The target is a phage gp6-like head-tail connector protein: MLINIELIKQHCRIDHDSEDELLKQYESAAKKYIERQLDRNLYSDNVPEDDSKGLIAEPDIKQAMLMTIAHWYEHRESVVVGSITSTEIEEGVWRLIQPYRIMGV

Our starting antibody Fv, numbered sequentially along each chain, is: VH: QITLKESGPTLVKPTQTLTLTCTFSGFSLTTVFIALSWIRQPPGKALEWLALIDWRDKKYNNPSLKSRLTVTKDTSKNQVVLTMTNMDPVDTATYYCARIDAVLYNFYWGQGTLVTVSS VL: DIQMTQSPSSLSTSVGDRVTITCRASQGIRILLAWYQQKPGKAPKLLIYEATALQSGVASRFSGSGSGTDFTFTISSLQPEDVATYFCQQDSGNTLTFGQGTKLEIK

Backbone model:
């Protein structure tokens, strides 16, 4: 995981452990979503030498993931195929991750 | 590798109930944002969405058919079952199941099974 | 319900020609639009997702554009193996809907 489960719970204002597996799945999905937007794999500590586009997940990347997770969590009962993102969240997420795009390719 | 396979009868008589099973591998219907959809295609005609069941066990049926359709899942067997009542010759079609990933907005389709409804 | 209106319904053109197919949604679906290729007796094959993104393993002559309600699918240079029916699909909202398809043939 790139983000500690306790930080996710703090961000979402969750005070129990009964949804920990759901939150781990949201973290995994948010990582996949951000990786797709950047076309880069995200790592917590070290980028493998064979991944030339790999990226350490800095605090702004982690904040973008937290915003995404919180949005999905808030809407978890009403989420349907095709409605998991909103324009406002996508814009805020984009502002945080845009500097990490690989330009000129 | 994601795979899906439709199974069930290939011939049913009018008024009978059709039961189709989708058996899948390479994913789980307990993973968030994953759903399985049933879609059919009459010979030479457009695709028609039938039903969807998602990771929350929420179910969505095509409104024009909703009274005829039941979808259930068994996550321990990696199976989803479609039941369609009161079959009619116009329901003759190839029936597909497909996995939807709402994060990636894509489908993985089964090979389909032709169901013929006739006396 | 969101209806998808696809045009043309059929198209006959020559190898090497540029092919353009359009879909219009009855209401806004942002970029939640996919394009499929289907050959007779086969399951649909995904080519384009999120309006513009090319699926892995799909030839670069295929492309998509548009957002909101108006979407375009393009084959930059038609090849013989591209003879098929093409259709769009949306999954915005609580339902899935498909365009009626465009049958593509070579003259």
């Amino acid at each position: 995981m790139l983000i500690n489960i306790e930080l996710i719970k703090q961000h979402c204002r969750i005070d129990h452990d009964s949804e920990d597996e759901l939150l781990k799945q949201y973290e995994s999905a948010a990582k996949k979503y951000i990786e797709r937007q950047l076309d880069r794999n995200l790592y917590s500590d070290n980028v493998p030498e064979d991944d030339s586009k790999g990226l350490i997940a800095e605090p702004d990347i982690k904040q973008a993931m937290l915003m995404t997770i919180a949005h999905w969590y808030e809407h978890r009962e009403s989420v349907v195929v095709g409605s998991i993102t909103s324009t406002e969240i996508e814009e805020g997420v984009w502002r945080l991750i845009q500097p990490y795009r690989i330009m000129g390719v | 590798q994601i795979t899906l396979k439709e199974s069930g009868p290939t011939l049913v008589k009018p008024t009978q109930t059709l039961t189709l099973t989708c058996t899948f591998s390479g994913f789980s219907l307990t993973t968030v944002f994953i759903a399985l959809s049933w879609i059919r295609q009459p010979p030479g005609k457009a695709l028609e969405w039938l039903a969807l069941i998602d990771w929350r066990d929420k179910k969505y049926n095509n409104p024009s058919l909703k009274s005829r359709l039941t979808v259930t899942k068994d996550t321990s067997k990696n199976q989803v079952v479609l039941t369609m009542t009161n079959m009619d010759p116009v329901d003759t079609a190839t029936y597909y199941c497909a996995r939807i990933d709402a994060v990636l907005y894509n489908f993985y389709w089964g090979q389909g099974t032709l169901v013929t409804v006739s006396s | 319900d969101i209806q998808m209106t696809q045009s043309p319904s059929s198209l006959s053109t020559s190898v090497g020609d540029r092919v353009t197919i359009t879909c219009r949604a009855s209401q806004g679906i942002r970029i939640l639009l996919a394009w499929y290729q289907q050959k007779p007796g086969k399951a649909p094959k995904l080519l384009i997702y999120e309006a513009t993104a090319l699926q892995s393993g799909v030839a670069s002559r295929f492309s998509g554009s548009g957002s909101g309600t108006d979407f375009t699918f393009t084959i930059s240079s038609l090849q013989p193996e591209d003879v098929a029916t093409y259709f769009c699909q949306q999954d915005s909202g609580n339902t899935l809907t498909f365009g009626q398809g465009t049958k593509l043939e070579i003259k």

Every structure and binding outcome here is computed, and nothing is measured.

## Variant 1

We begin with VH F33I and Y105F. Phe33, in CDR-H1, rests against target Tyr26, Ala29, Trp72, Val79 and Ile84, while Tyr105, in CDR-H3, grazes target Arg36, Ile84 and Thr85. This variant is predicted to bind far more weakly than the start. It has no reliable placement, perhaps because isoleucine cannot replace the broad Phe33 ring, though either mutation could be responsible.

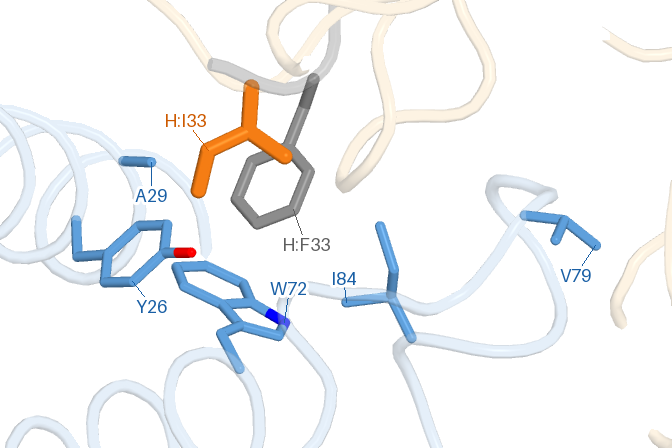
VH F33I, with the old side chain gray, the new one orange, and target Tyr26, Ala29, Trp72, Val79 and Ile84 blue. Here and below, any dashes link polar atoms that lie close in one sampled model; some don't hold up in repeat predictions, and the text doesn't count them.

## Variant 2

From the start again, we try VH L104P and F107Y in CDR-H3. Leu104 brushes target Arg36, and Phe107 has no consistent partner. The prediction comes out worse, with uncertain docking. Proline may distort the loop, but its effect is not isolated.

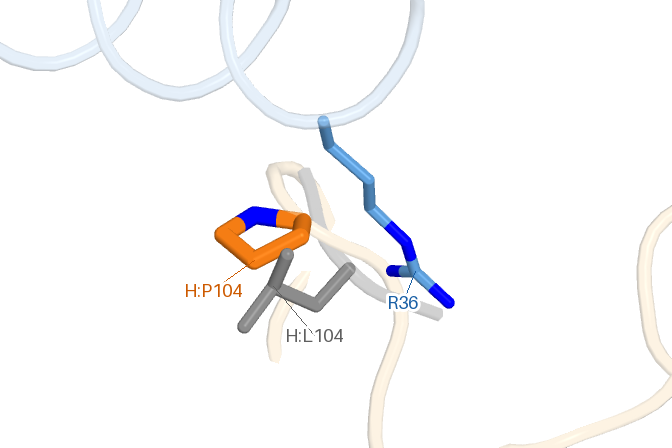
VH L104P beside target Arg36.

## Variant 3

Next come VH R56Y and V103I. Arg56, in CDR-H2, hydrogen-bonds to the target backbone at Arg76 and Val79. Val103, in CDR-H3, contacts target Lys32 and Tyr33 and makes a backbone hydrogen bond to Arg36. The modelled complex seems more tightly bound than the start and becomes the best design so far.

VH Tyr56 trades arginine's hydrogen bonds for packing against target Arg76. VH Ile103 keeps valine's contacts and adds target Ala29 and Trp72. Its extra carbon plausibly fills hydrophobic space against the helices, though either mutation could supply the gain.

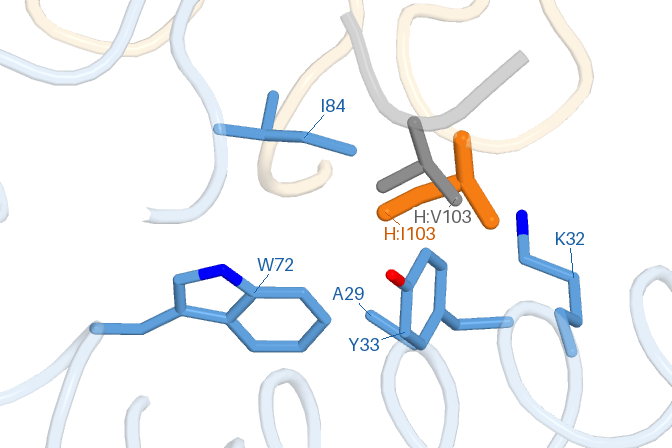
VH V103I among target Ala29, Lys32, Tyr33, Trp72 and Ile84.

## Variant 4

VH T31S removes a methyl group from a CDR-H1 residue that skims target Gln25. It is roughly neutral for predicted affinity, so we keep threonine. Serine makes the same light contact, suggesting the methyl contributes little.

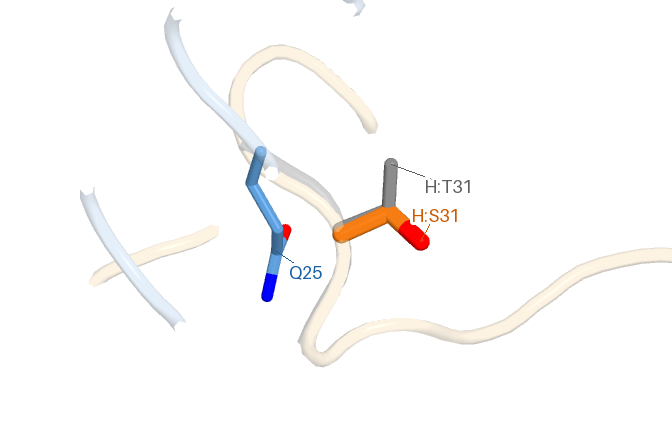
VH T31S beside target Gln25.

## Variant 5

Now we combine VH V32S and W55F with VL N94S. VH Val32 lies against target Gln25 and Tyr26, with a backbone hydrogen bond to Gln25. VH Trp55 grazes target Val79, and VL Asn94 grazes Val80 and Val81. According to the prediction, this binder holds the target far less well than the best design so far. No dependable arrangement emerges, and lost hydrophobic packing at VH 32 is one possible cause.

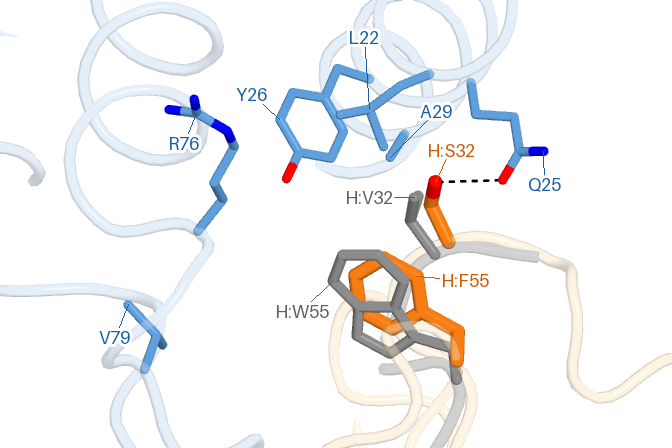
VH V32S and W55F near target Gln25, Tyr26 and Val79.

## Variant 6

VH D54T alters a CDR-H2 aspartate that only just reaches target Val79. The change seems to hurt predicted binding badly, leaving the docking unresolved. So faint a contact cannot explain that; the aspartate may instead support its own loop's shape.

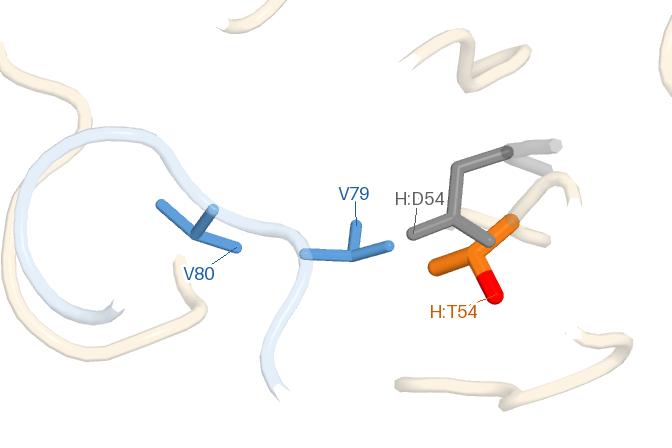
VH D54T near target Val79 and Val80.

## Variant 7

Here we make VH T30S, VH D54S and VL N94D. The old residues lightly touch the target at Gln25, at Val79, and at Val80 and Val81, respectively. Built from the best design so far, this is a much weaker predicted binder, with no trustworthy placement. That fits a need for VH Asp54, although the new VL charge could also matter.

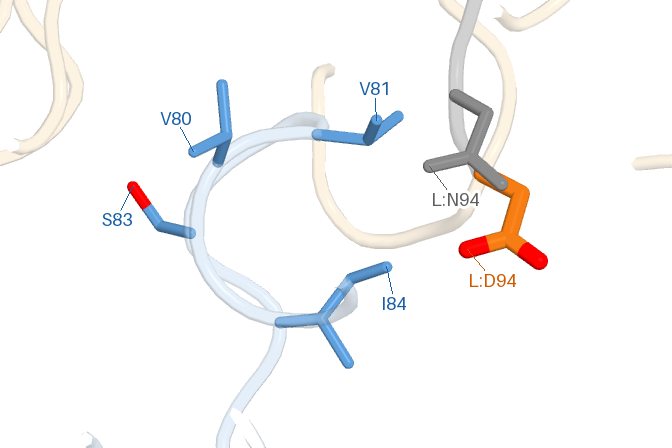
VL N94D near target Val80, Val81, Ser83 and Ile84.

## Variant 8

Consider VH K58H with VL L32Y and D91S. VH Lys58 now only brushes target Glu77 and Ser78, while VL Leu32 and Asp91 sit against target Gly82 and Val81, respectively. The computed comparison comes out far worse, and the binding geometry is uncertain. A bulky tyrosine might crowd the target's loop, but we cannot separate the three effects.

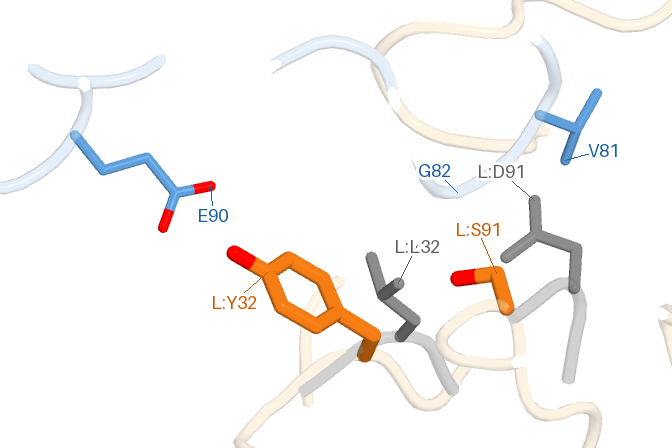
VL L32Y and D91S, overlaid on the earlier design's pose, with target Val81, Gly82 and Glu90.

## Variant 9

VH V32F, W55D and Y56R change the valine against target Gln25 and Tyr26, the tryptophan skimming Val79, and the tyrosine against Arg76. The modelled complex seems much more loosely bound, with no settled orientation. The starting design accommodates VH Arg56, so the likelier causes are bulk at 32 or a charge replacing the ring at 55.

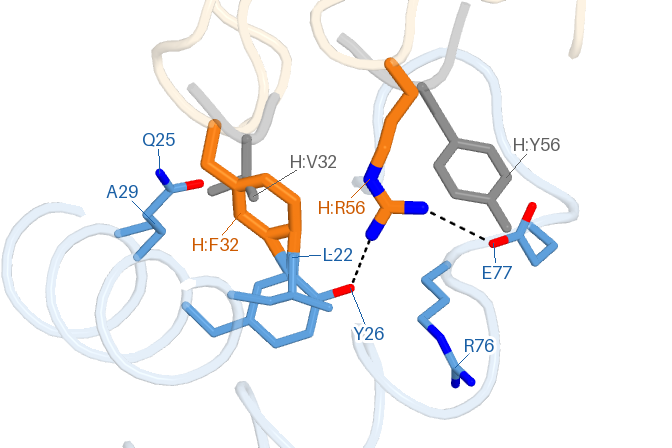
VH V32F and Y56R near target Gln25, Tyr26, Arg76 and Glu77.

## Variant 10

We pair VH F33L with VL N94T. Phe33 occupies the target's hydrophobic patch around Tyr26 and Trp72, and Asn94 brushes target Val80 and Val81. The pair sharply reduces predicted affinity and cannot be placed reliably. Leucine, like isoleucine, may be a poor substitute for a flat ring, though again a second mutation clouds the comparison.

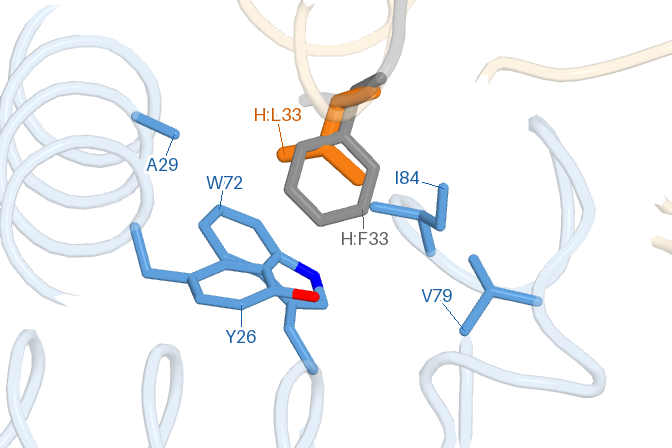
VH F33L among target Tyr26, Ala29, Trp72, Val79 and Ile84.

## Variant 11

VH Y60E puts an acid in place of a CDR-H2 ring that leans on target Val80. According to the prediction, the binder holds the target better, and we carry this mutation forward. Glu60 has no steady target partner, and VL Tyr49 loses its packing against target Arg36. The contacts do not explain this gain.

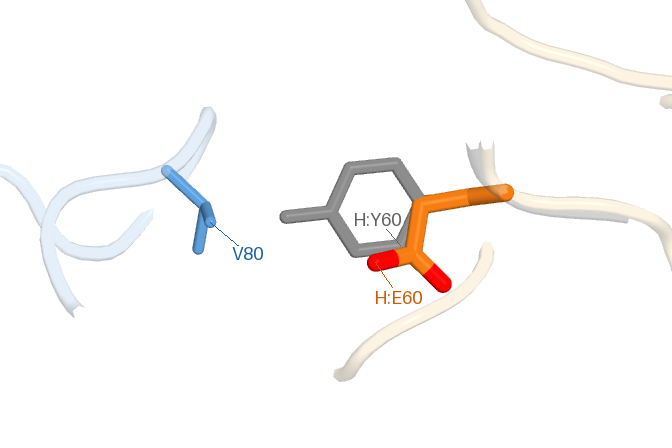
VH Y60E beside target Val80.

## Variant 12

Now take VH A102G and Y105Q with VL D91L. At this stage, VH Ala102 rests on target Val81, VH Tyr105 grazes Arg36, and VL Asp91, in CDR-L3, grazes Val81 and Gly82. The changes seem to help predicted binding, and all three join the best design so far.

VH Gly102 touches the target only lightly, VH Gln105 hydrogen-bonds to the backbone of target Val81, and VL Leu91 presses against Val81 and Gly82. VH Ala35 and Ile103 gain contacts with target Val81 and Ile84, respectively, while VH Tyr56 gains Glu77 but loses a hydrogen bond to Tyr26. Together, the mutations probably give target Val81 a roomier, more hydrophobic pocket with a polar partner for its backbone.

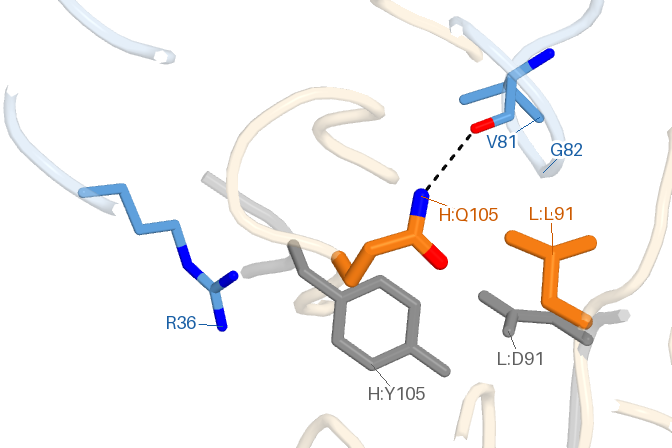
VL D91L and VH Y105Q with target Arg36, Val81 and Gly82.

## Variant 13

We next try VH I100M, VH I103V and VL L91H. Ile100 contacts target Val81; Ile103 spans target Ala29, Lys32, Tyr33, Trp72 and Ile84; Leu91 meets target Val81 and Gly82. Compared with the best design so far, this is the weaker predicted binder.

VH Met100 keeps its contact, but VH Val103 loses target Trp72 and VL His91 merely skims Gly82. The salt bridge from VH Asp101 to target Lys32 also goes, as do VH Trp55's packing on Val80 and VL Gly93's hydrogen bond to Gly82. Reduced hydrophobic packing may loosen the surrounding interface.

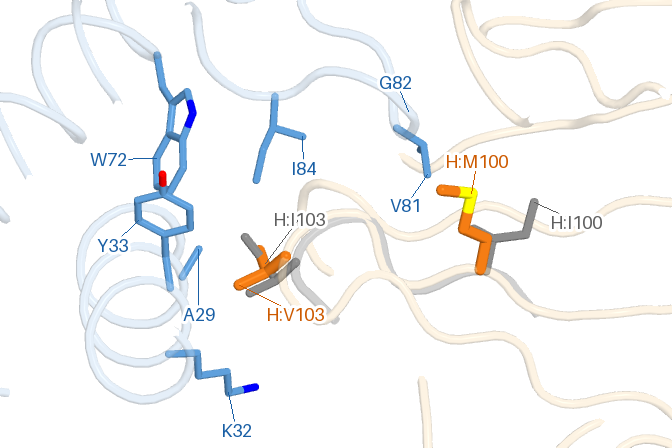
VH I103V and I100M near target Lys32, Tyr33, Trp72 and Val81.

## Variant 14

VH G102N adds a side chain where glycine lightly meets target Val81 and Ile84. The computed result is far worse. Asn102 packs against both and hydrogen-bonds to the target backbone at Val80 and Gly82. However, VH Ala35 loses target Val81, and VH Trp55 exchanges Val79 and Val80 for Leu22. Asparagine appears to disrupt a space that accommodates glycine or alanine, at a cost its new bonds do not repay.

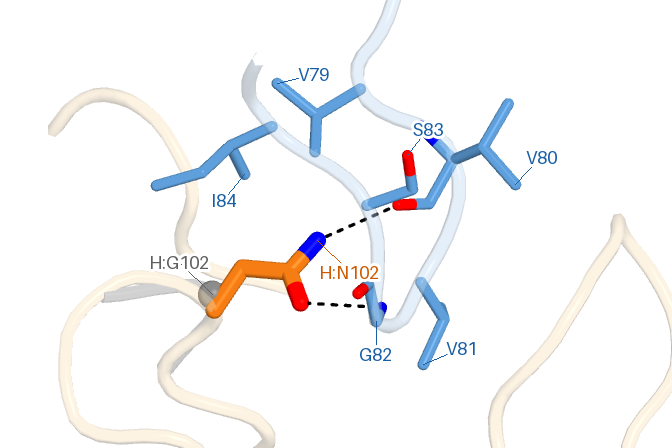
VH G102N beside the target loop from Val79 to Ile84.

## Variant 15

VH F33Y adds a hydroxyl to the ring contacting target Tyr26, Ala29, Trp72, Val79 and Ile84. The modelled complex seems far more loosely bound, with no convincing placement. This isolates position 33, and suggests a snug, nonpolar site where a hydroxyl either clashes or is buried without a partner.

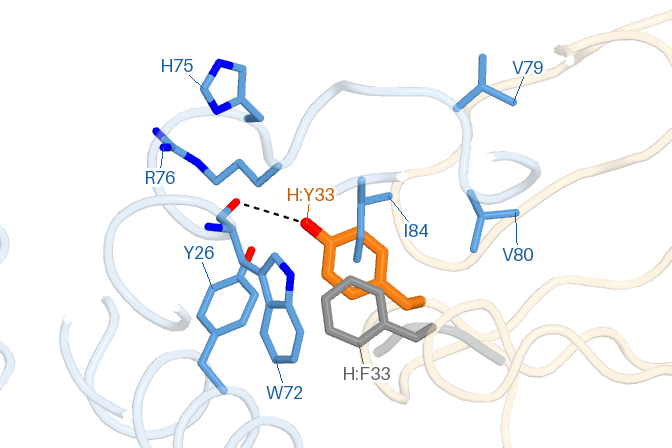
VH F33Y near target Tyr26, Trp72, His75, Val79 and Ile84.

## Variant 16

VH T30E changes a CDR-H1 residue whose backbone now hydrogen-bonds to target Gln25. The mutation leaves predicted affinity about the same and is not kept. Glutamate preserves the bond, presumably because the side chain plays no part in it.

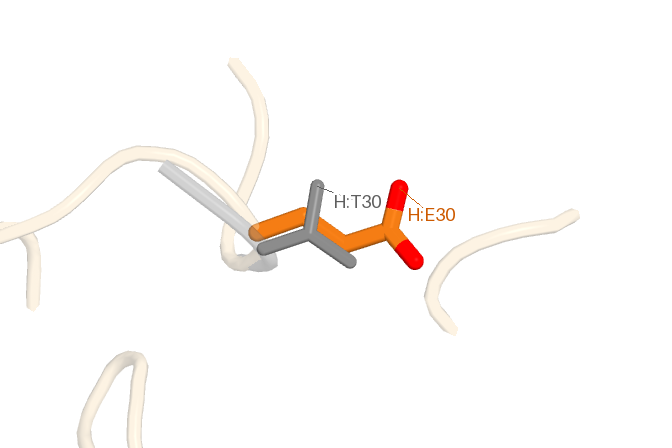
VH T30E, with no target residue close enough to draw.

## Variant 17

VH T31Y places a large ring where threonine brushes target Gln25. The prediction has this binder holding the target less well. Tyrosine still only brushes Gln25, so the contacts offer no explanation. Since serine is tolerated, this position may prefer something small.

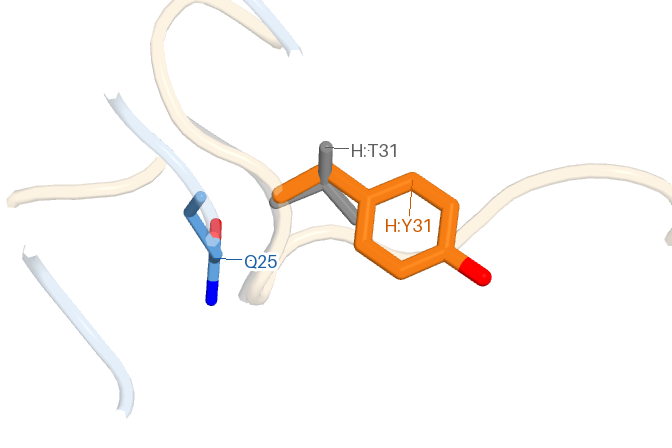
VH T31Y beside target Gln25.

## Variant 18

Here VH L104P accompanies VL G93S and N94S. VH Leu104 now rests on target Lys32. In CDR-L3, Gly93 shares a backbone-to-backbone hydrogen bond with target Gly82, and Asn94 contacts target Val80 and bonds to Val81's backbone. These changes seem to hurt predicted binding severely.

VH Pro104 retains its contact, but both serines merely graze target Val81, and the binder shifts. VH Phe33 loses target Ile84, VH Ala35 slides from Val81 to Val80, and VL Leu91 takes over the bond to Gly82. Altered loop shapes may put the binder out of register, though no single mutation can be blamed.

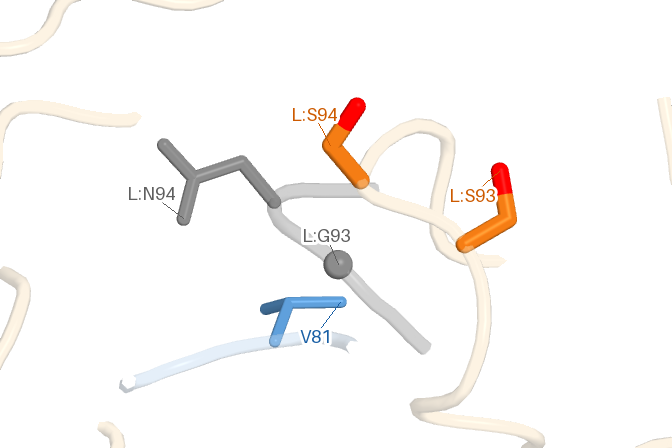
VL G93S and N94S near target Val81, with the old binder overlaid on the new pose.

## The design and the target's preferences

The best design overall is variant 12, carrying VH R56Y, Y60E, A102G, V103I and Y105Q, plus VL D91L. It is predicted to bind far better than the start, with moderate confidence in the modelled interface.

Its sequence is: VH: QITLKESGPTLVKPTQTLTLTCTFSGFSLTTVFIALSWIRQPPGKALEWLALIDWYDKKENNPSLKSRLTVTKDTSKNQVVLTMTNMDPVDTATYYCARIDGILQNFYWGQGTLVTVSS VL: DIQMTQSPSSLSTSVGDRVTITCRASQGIRILLAWYQQKPGKAPKLLIYEATALQSGVASRFSGSGSGTDFTFTISSLQPEDVATYFCQQLSGNTLTFGQGTKLEIK

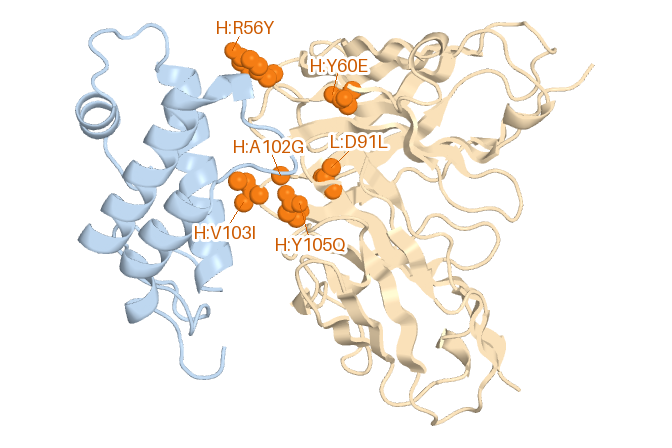
The final complex, with the target pale blue, the binder pale orange, and side chains that differ from the start as orange spheres.

So what does this target want? Against its helices, the predictions favor closely fitted hydrophobic side chains: phenylalanine at VH 33, and probably isoleucine at VH 103 and valine at VH 32. Around these, VH Asp101, VL Glu50 and VL Arg30 form modelled salt bridges with target Lys32, Arg36 and Glu90, respectively.

For the target's Val81 loop, they favor a nonpolar pocket of VH Ala35, Trp55 and Ile100 and VL Leu91, with a tiny residue at VH 102. VH Gln105 and VL Gly93 and Asn94 supply hydrogen bonds to that loop's backbone. Much of this evidence comes from combined mutations. Aspartate at VH 54 and glutamate at VH 60 are also favored, for reasons the contacts do not reveal.

The predictions argue against replacing VH Phe33 or Asp54, against bulk at VH 31 or 102 and, less certainly, against proline at VH 104 or changes at VL 93 and 94.